The target is a nucleotidyltransferase domain-containing protein from Staphylococcus haemolyticus, possibly just one domain of it. Its site spans several strands, a neighbouring helix and a few loops, and mixes aromatic and aliphatic side chains with some charged ones.

Target sequence: MYLQGSYRNNTNIFGSSDVDIVVQSNATFFSNISKLEAYERKIYNQTFDEATYTWRYFKNDVIKTLQYAFGSSNVEIGNKSIKIFTEDYEADVIPCFEYRNYLSFGNSEEDREYIPGIKFFTTDKGESIINYPKKHYVFGVDKNERTNNYYKPTIRIFKNIKKQLIKKKELQKK

The starting design is a 76-residue minibinder with three helices: DREQLPFILKILVLILYLILRESGEDISPEEFKEIARTLFKAFFAENGVDDPNDEEFEEFWKKFLKILSKFDFRRR

Backbone model:
């Protein structure tokens, strides 16, 4: 879950609002493994199972939460984002999943390198969209860091990604 | 803008609460308040704004708690 704004020289990715808030589910991720060698893809497939949680369930949960908190008249469900309007502010909320563009993979974490991004789906046609946000805040809860009955919030900042992949339509796996 | 930060944080903390609740974790109100406090301070620091005082957080939390209490009765 992270924040992306346009109040600096950064481009607003998803609309005309002053604030883009990207909400990333930790339940699953999507990958591009087309650059991996055959033995690396075999290890990858042995390491991860297919996800069962759907983007529609996650998106609907976010919509319901925002409508309850701000009122349905102040929440607009767009094709790419959920828009929130108040008297003073507006924001776009984008429910998404993690996207990993893998460069290498192996049995140890040291052998696993990827370019991080996000993937989400449009409301109208369900078309997938992949972005590599340049400037945003990411926070979430990591169960492995629970201490003294607290979950530790994690704040991650994705800085400018130098190795952004170019071949979007040619690289996607099914 | 220092005043815009509480608005953004309200959205972030609400969604964090949703994620925690849907994960099936039993999070006490006291535990979640401390998570929210940590995020509040970290968010101000990441935006290069002076550290918030306890009064600023308690004001934010009071408003947020009203929303949270109404939302929770759905699962009882």
């Amino acid at each position: 879950m992270y924040l992306q704004g346009s109040y600096r020289n950064n481009t607003n990715i998803f609309g005309s609002s002053d604030v883009d808030i990207v909400v990333q589910s930790n339940a699953t991720f999507f990958s591009n493994i087309s650059k991996l060698e055959a033995y690396e893809r075999k290890i990858y497939n042995q390491t991860f199972d297919e996800a069962t949680y759907t983007w529609r369930y996650f998106k609907n949960d976010v919509i319901k939460t925002l409508q309850y908190a701000f009122g349905s008249s102040n929440v607009e469900i767009g094709n790419k984002s959920i828009k929130i309007f108040t008297e003073d502010y507006e924001a776009d909320v984008i429910p998404c999943f993690e996207y990993r563009n893998y460069l290498s993979f192996g049995n140890s974490e040291e052998d696993r390198e990827y370019i991080p991004g996000i993937k989400f789906f449009t409301t109208d046609k369900g078309e997938s969209i992949i972005n590599y946000p340049k400037k945003h805040y990411v926070f979430g809860v990591d169960k492995n860091e629970r201490t003294n009955n607290y979950y530790k919030p994690t704040i991650r900042i994705f800085k400018n990604i130098k190795k952004q992949l170019i071949k979007k339509k040619e690289l996607q796996k099914k | 803008d220092r005043e815009q930060l509480p608005f953004i944080l309200k959205i972030l903390v609400l969604i964090l609460y949703l994620i925690l609740r849907e994960s099936g974790e039993d999070i006490s109100p006291e535990e979640f308040k401390e998570i929210a406090r940590t995020l509040f301070k970290a968010f101000f620091a990441e935006n290069g704004v002076d550290d918030p005082n306890d009064e600023e957080f308690e004001e934010f939390w009071k408003k947020f708690l009203k929303i949270l209490s109404k939302f929770d009765f759905r699962r009882r």

Every structure and outcome here is computed, and none comes from a measurement. Each variant is built on the running best, which at first is the starting design.

The first variant makes the edit L18->K in the binder's first helix. The model cannot dock the starting design reliably, so L18 has no known partners. Swapping in lysine is predicted to leave a weaker binder, and the edit is dropped. This variant's placement is uncertain too, so contacts cannot explain the result.

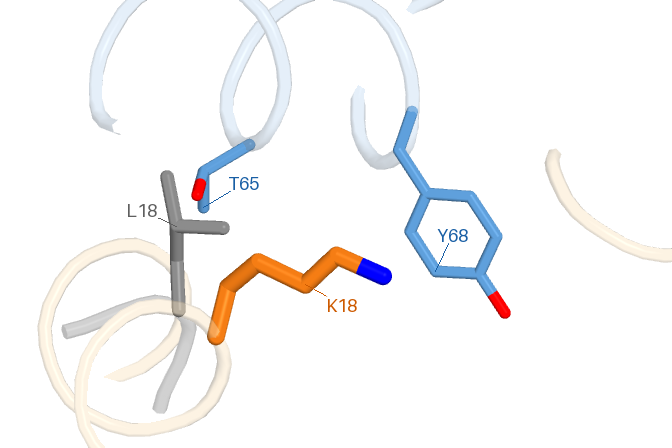
Binder edit L18->K near target T65 and Y68, with the old binder laid onto the new pose, the old side chain in gray, the new one in orange and target residues in blue. Throughout, dashed lines are the polar contacts of just the one model drawn; the discussion ignores those that don't recur across predictions.

Next, L18->R is paired with A42->F in the second helix, again with no reliable contacts to start from. The pair weakens predicted binding and is discarded. The binder still has no trustworthy position, and neither edit can be blamed alone.

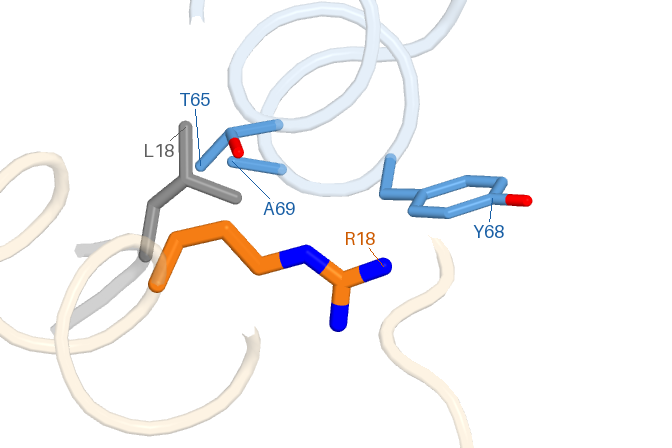
Binder edit L18->R near target T65, Y68 and A69, with the old binder laid onto the new pose.

Another variant combines E3->L and I11->Y in the first helix with E25->S in the following loop, all residues without established partners. Predicted affinity declines from the running best, so the start stays. With docking still unresolved, there is no structural reason to offer.

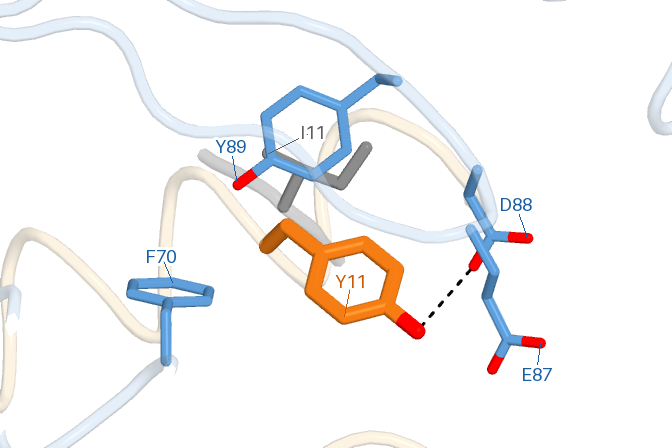
Binder edit I11->Y near target F70, D88 and Y89, with the old binder laid onto the new pose.

L18->R now comes with K70->R in the third helix and F71->V just beyond it. None of the old residues has a dependable contact. Together the edits seem to enhance predicted affinity, and this becomes the running best. The binder now docks confidently along the target's helix: R18 rests against target T65, V71 lies on Y68 and A69, and R70 grazes A69. The smaller valine may let this end sit closer, but the credit belongs to the set.

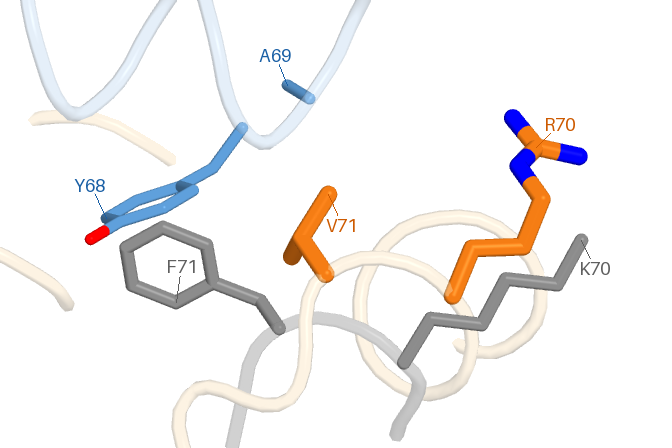
Binder edits F71->V and K70->R beside target Y68 and A69, with the old binder laid onto the new pose.

Q4->K changes a first-helix glutamine that leans on target Y89. From what the model says, it likely enhances binding, and it is carried forward. The lysine keeps Y89 and adds a hydrogen bond to the backbone of target D18, while binder F7 gains target V19 and binder I11 gains target I84. Lysine's long reach probably secures this end of the helix and seats its hydrophobic neighbours.

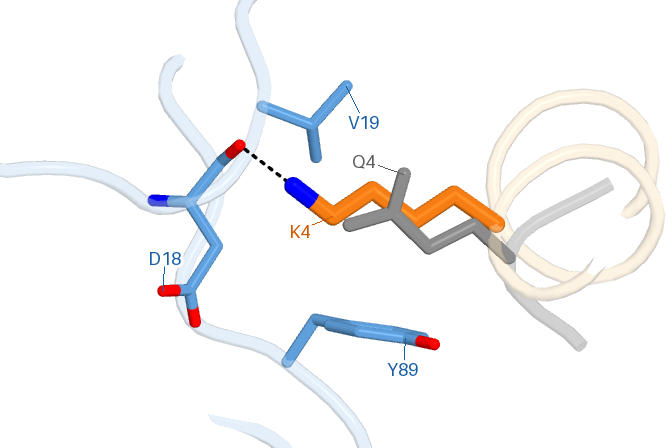
Binder edit Q4->K with target D18, V19 and Y89.

The next variant pairs F43->V with R74->K. Binder F43, in the second helix, sits against target F139, while R74, in the tail, has no lasting partner. These swaps are expected to leave a weaker binder and are not kept. Neither new residue holds a contact and the binder shifts. Its K10 reaches target F70, but its I67 leaves that ring and its K4 loses the hydrogen bond. Valine is plausibly too short to replace the phenylalanine, though it is not tested alone.

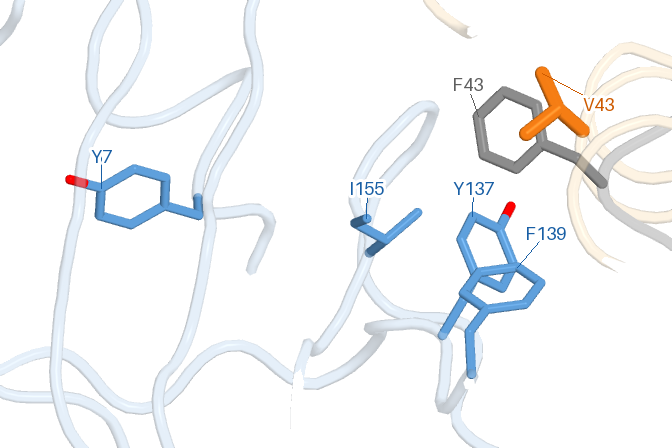
Binder edit F43->V with target Y7, Y137, F139 and I155.

E3->G, K10->M and E46->Q arrive together. On the target, the backbone of binder E3 hydrogen-bonds to Y89, K10 forms a salt bridge with D88, and E46 lies against Y137 and I157. The trio weakens binding in the prediction and is set aside. G3 keeps its bond, and Q46 keeps its neighbours and adds a backbone hydrogen bond to Y137. M10, however, touches nothing consistently, and binder L14 and I67 lose contacts with the target's helix. The missing salt bridge is one suspect, and glycine's tendency to loosen helices is another.

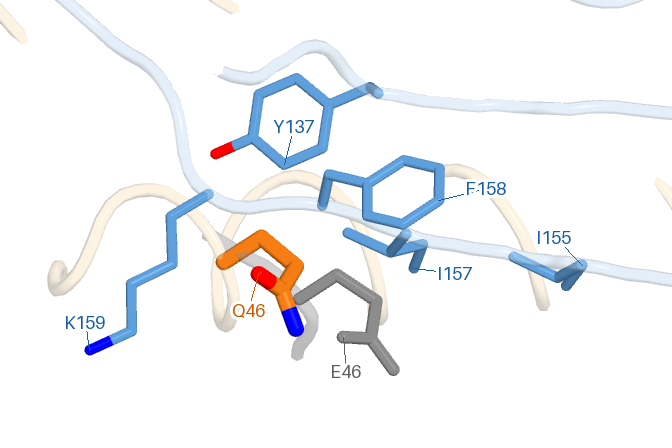
Binder edit E46->Q with target Y137, I155 and I157.

I19->M, F43->K and R70->Q touch all three helices. Binder I19 contacts target M1 and F58, F43 contacts F139, and R70 hydrogen-bonds to the backbone of A69. Computed affinity falls far below the running best, which stays. M19 meets target L3 and F58, and K43 meets Y7 and F139, but Q70 only brushes the target's helix. The binder shifts, losing contacts made by its K4, I11 and I67. A charge among aromatic rings may be costly, as may the lost arginine bond.

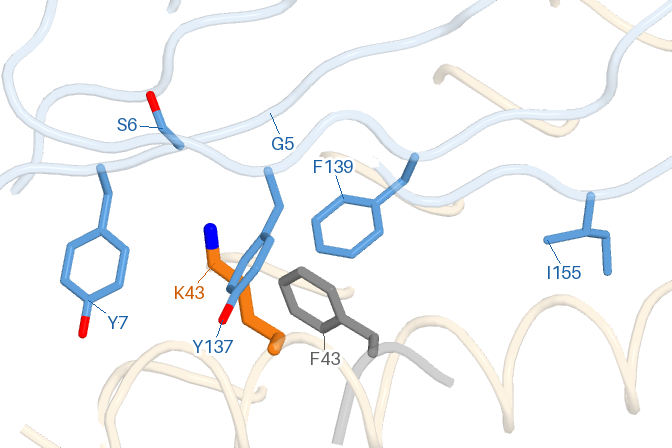
Binder edit F43->K with target Y7, Y137 and F139.

Then come I19->Q and E25->L. Binder I19 touches target M1 and F58, while E25 forms a salt bridge with target K143 and both hydrogen-bonds to and rests on Y151. The pair seems to raise modelled affinity and becomes the running best. Q19 stays against F58 and hydrogen-bonds to target Y53 and D61, while L25 keeps only the contact with Y151. Glutamine may suit a spot that is partly polar, and leucine suits a ring face. Either could drive the gain, and the salt bridge appears dispensable in this combination.

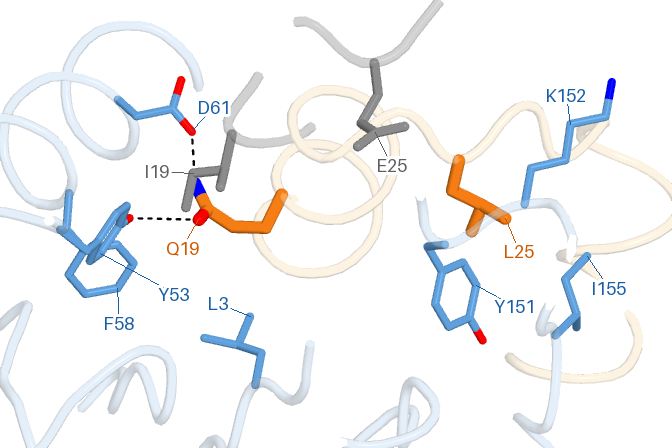
Binder edits I19->Q and E25->L with target Y53, F58, D61 and Y151.

F7->M alters a first-helix ring nestled among target V19, T86, Y89 and A91. By the model's account it likely diminishes binding greatly, and it is rejected. Methionine retains only Y89, and binder K4 loses its hydrogen bond. The second helix picks up contacts with target V141, P153 and I155, without making up the loss. A slim, flexible chain apparently cannot fill this pocket as a broad ring does.

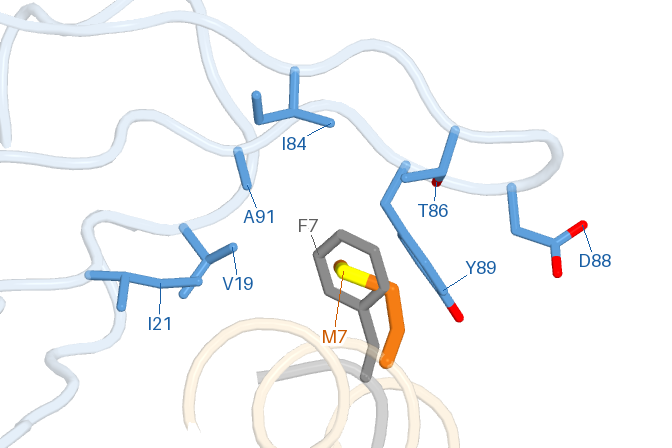
Binder edit F7->M with target V19, T86, Y89 and A91.

L14->R and L25->V replace leucines that lie against target T65 and Y151, respectively. Swapping them in is predicted to leave a much weaker binder, so both leucines stay. The model can no longer place the binder with confidence. Arginine may be too bulky and charged for a close fit against the target's helix, or valine too short to reach Y151.

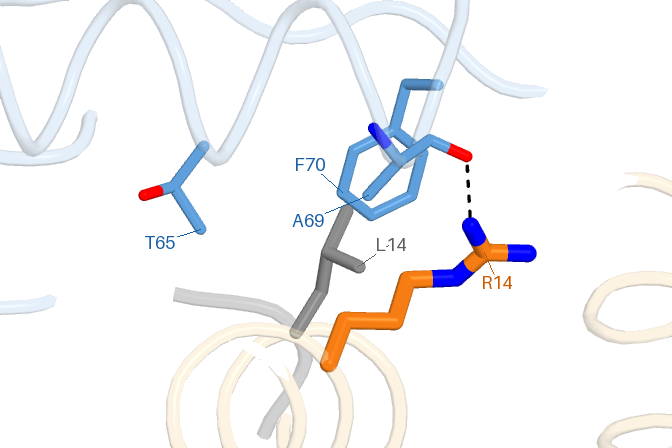
Binder edit L14->R with target T65, A69 and F70.

The next edits are D1->R at the binder's tip and I35->L and T38->I in its second helix. D1 skims target N9, I35 skims V141, and T38 has no regular partner. The set leaves predicted binding about as it is and is not adopted. R1 makes no stable contact, L35 settles on target V141 and P153, I38 grazes P153, and binder E31 gains a salt bridge with target R146. These additions may be too peripheral to matter, or the edits may offset one another.

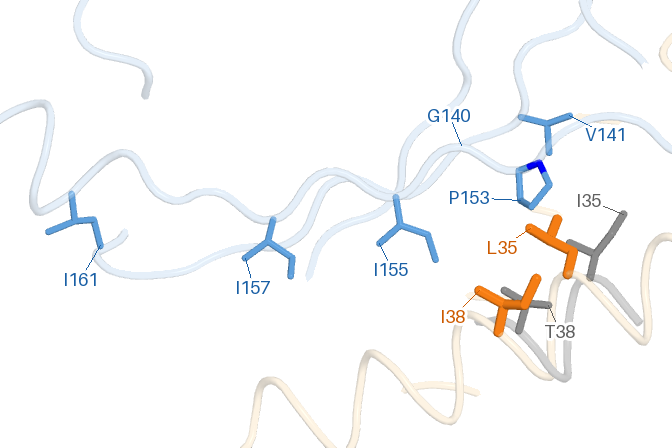
Binder edits I35->L and T38->I with target V141 and P153.

F7->P returns to the ring held by target V19, T86, Y89 and A91. Predicted affinity drops far below the running best, and the edit is discarded. No reliable docking remains. Like methionine, proline lacks the ring that seems to fill the pocket, and it may also distort the helix because it has no backbone NH to donate.

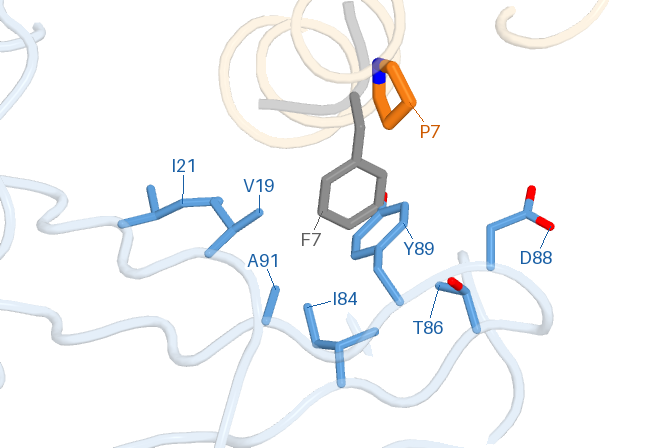
Binder edit F7->P with target V19, T86, Y89 and A91.

E22->L changes a first-helix glutamate that sits close to target D61, another negative charge. The edit seems to enhance computed affinity and joins the running best. Leucine rests against D61, and binder R18 now hydrogen-bonds to target T65 and the backbone of D61 while lying along Y68. Binder Q19 gives up its bond to D61, and binder I67 its contact with A69. Removing the repulsion probably lets the two helices settle together.

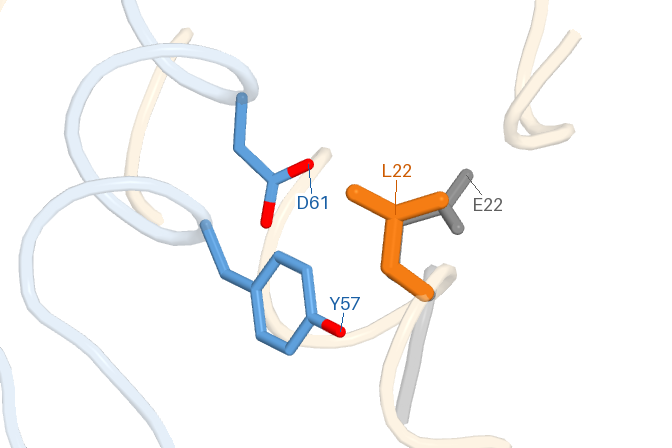
Binder edit E22->L with target Y57 and D61.

A42->V enlarges a second-helix residue that touches target I155. From what the model says, it likely has little effect on binding, so alanine stays. Valine touches the same isoleucine, as binder L39 now does too. There appears to be room for a little more bulk, but no reward for it.

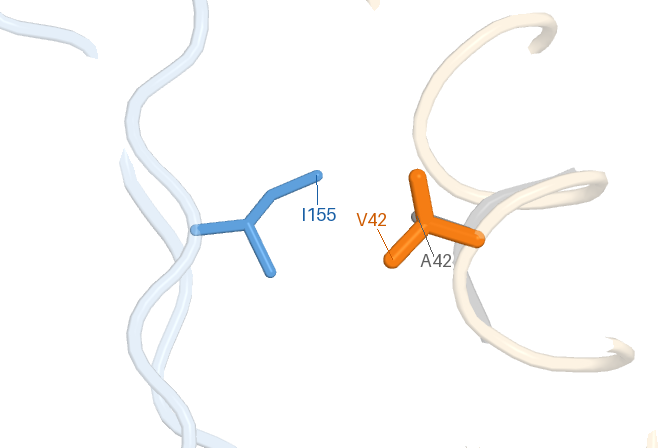
Binder edit A42->V with target I155.

D72->N removes a charge from a tail residue lying against target Y68. Swapping it in is expected to leave an about equally good binder, and aspartate stays. Asparagine keeps the contact, and binder I15 gains one with target L3. Shape seems to count for more than charge here.

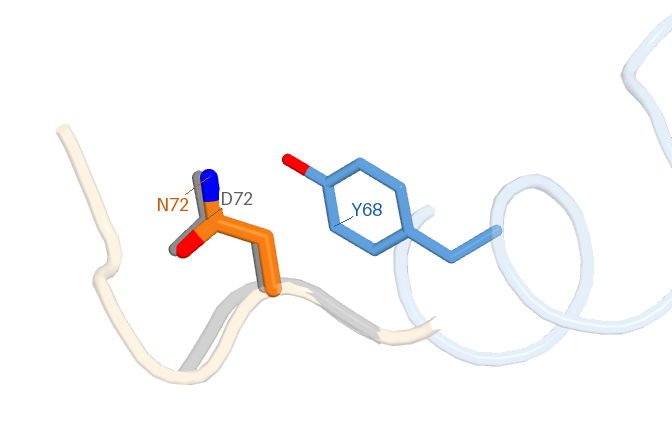
Binder edit D72->N with target Y68.

The best design overall is the variant that adds E22->L, and it also carries Q4->K, L18->R, I19->Q, E25->L, K70->R and F71->V. It is predicted to bind far better than the start, with a confidently modelled interface.

Final sequence: DREKLPFILKILVLILYRQLRLSGLDISPEEFKEIARTLFKAFFAENGVDDPNDEEFEEFWKKFLKILSRVDFRRR

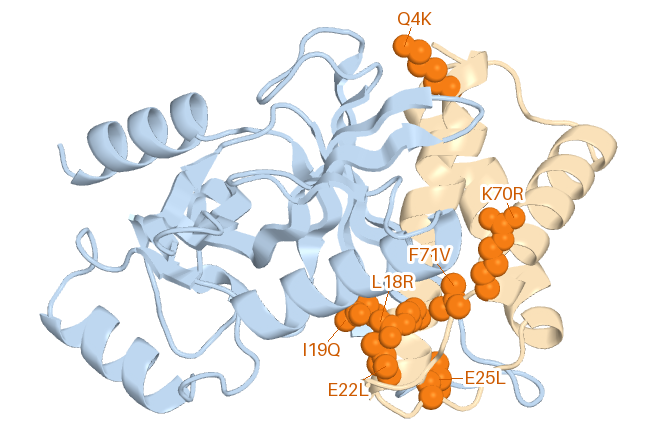
The whole final complex, with the target in pale blue, the binder in pale orange and side chains that differ from the start as orange spheres.

For this target, the predictions favor a long binder helix with a hydrophobic face and polar anchors along its edges. Single edits give the clearest guidance: phenylalanine at binder position 7 for the pocket of target V19, T86, Y89 and A91, lysine at 4 to reach the backbone of target D18, and an uncharged leucine at 22 beside target D61. Binder I8, I11, L12, I15 and L16 complete the hydrophobic face in the model, though their individual contributions are untested.

Grouped edits give softer support to binder K10 opposite target D88, to L14, R18, Q19, R70 and V71 along the target's helix, to L25 on target Y151, and to F43 among target Y7, Y137 and F139. Binder positions 35, 38, 42 and 72 appear to tolerate modest changes. The predictions argue against methionine or proline at binder position 7 and an acid facing target D61, and more tentatively against arginine at 14 or giving up the ring at 43.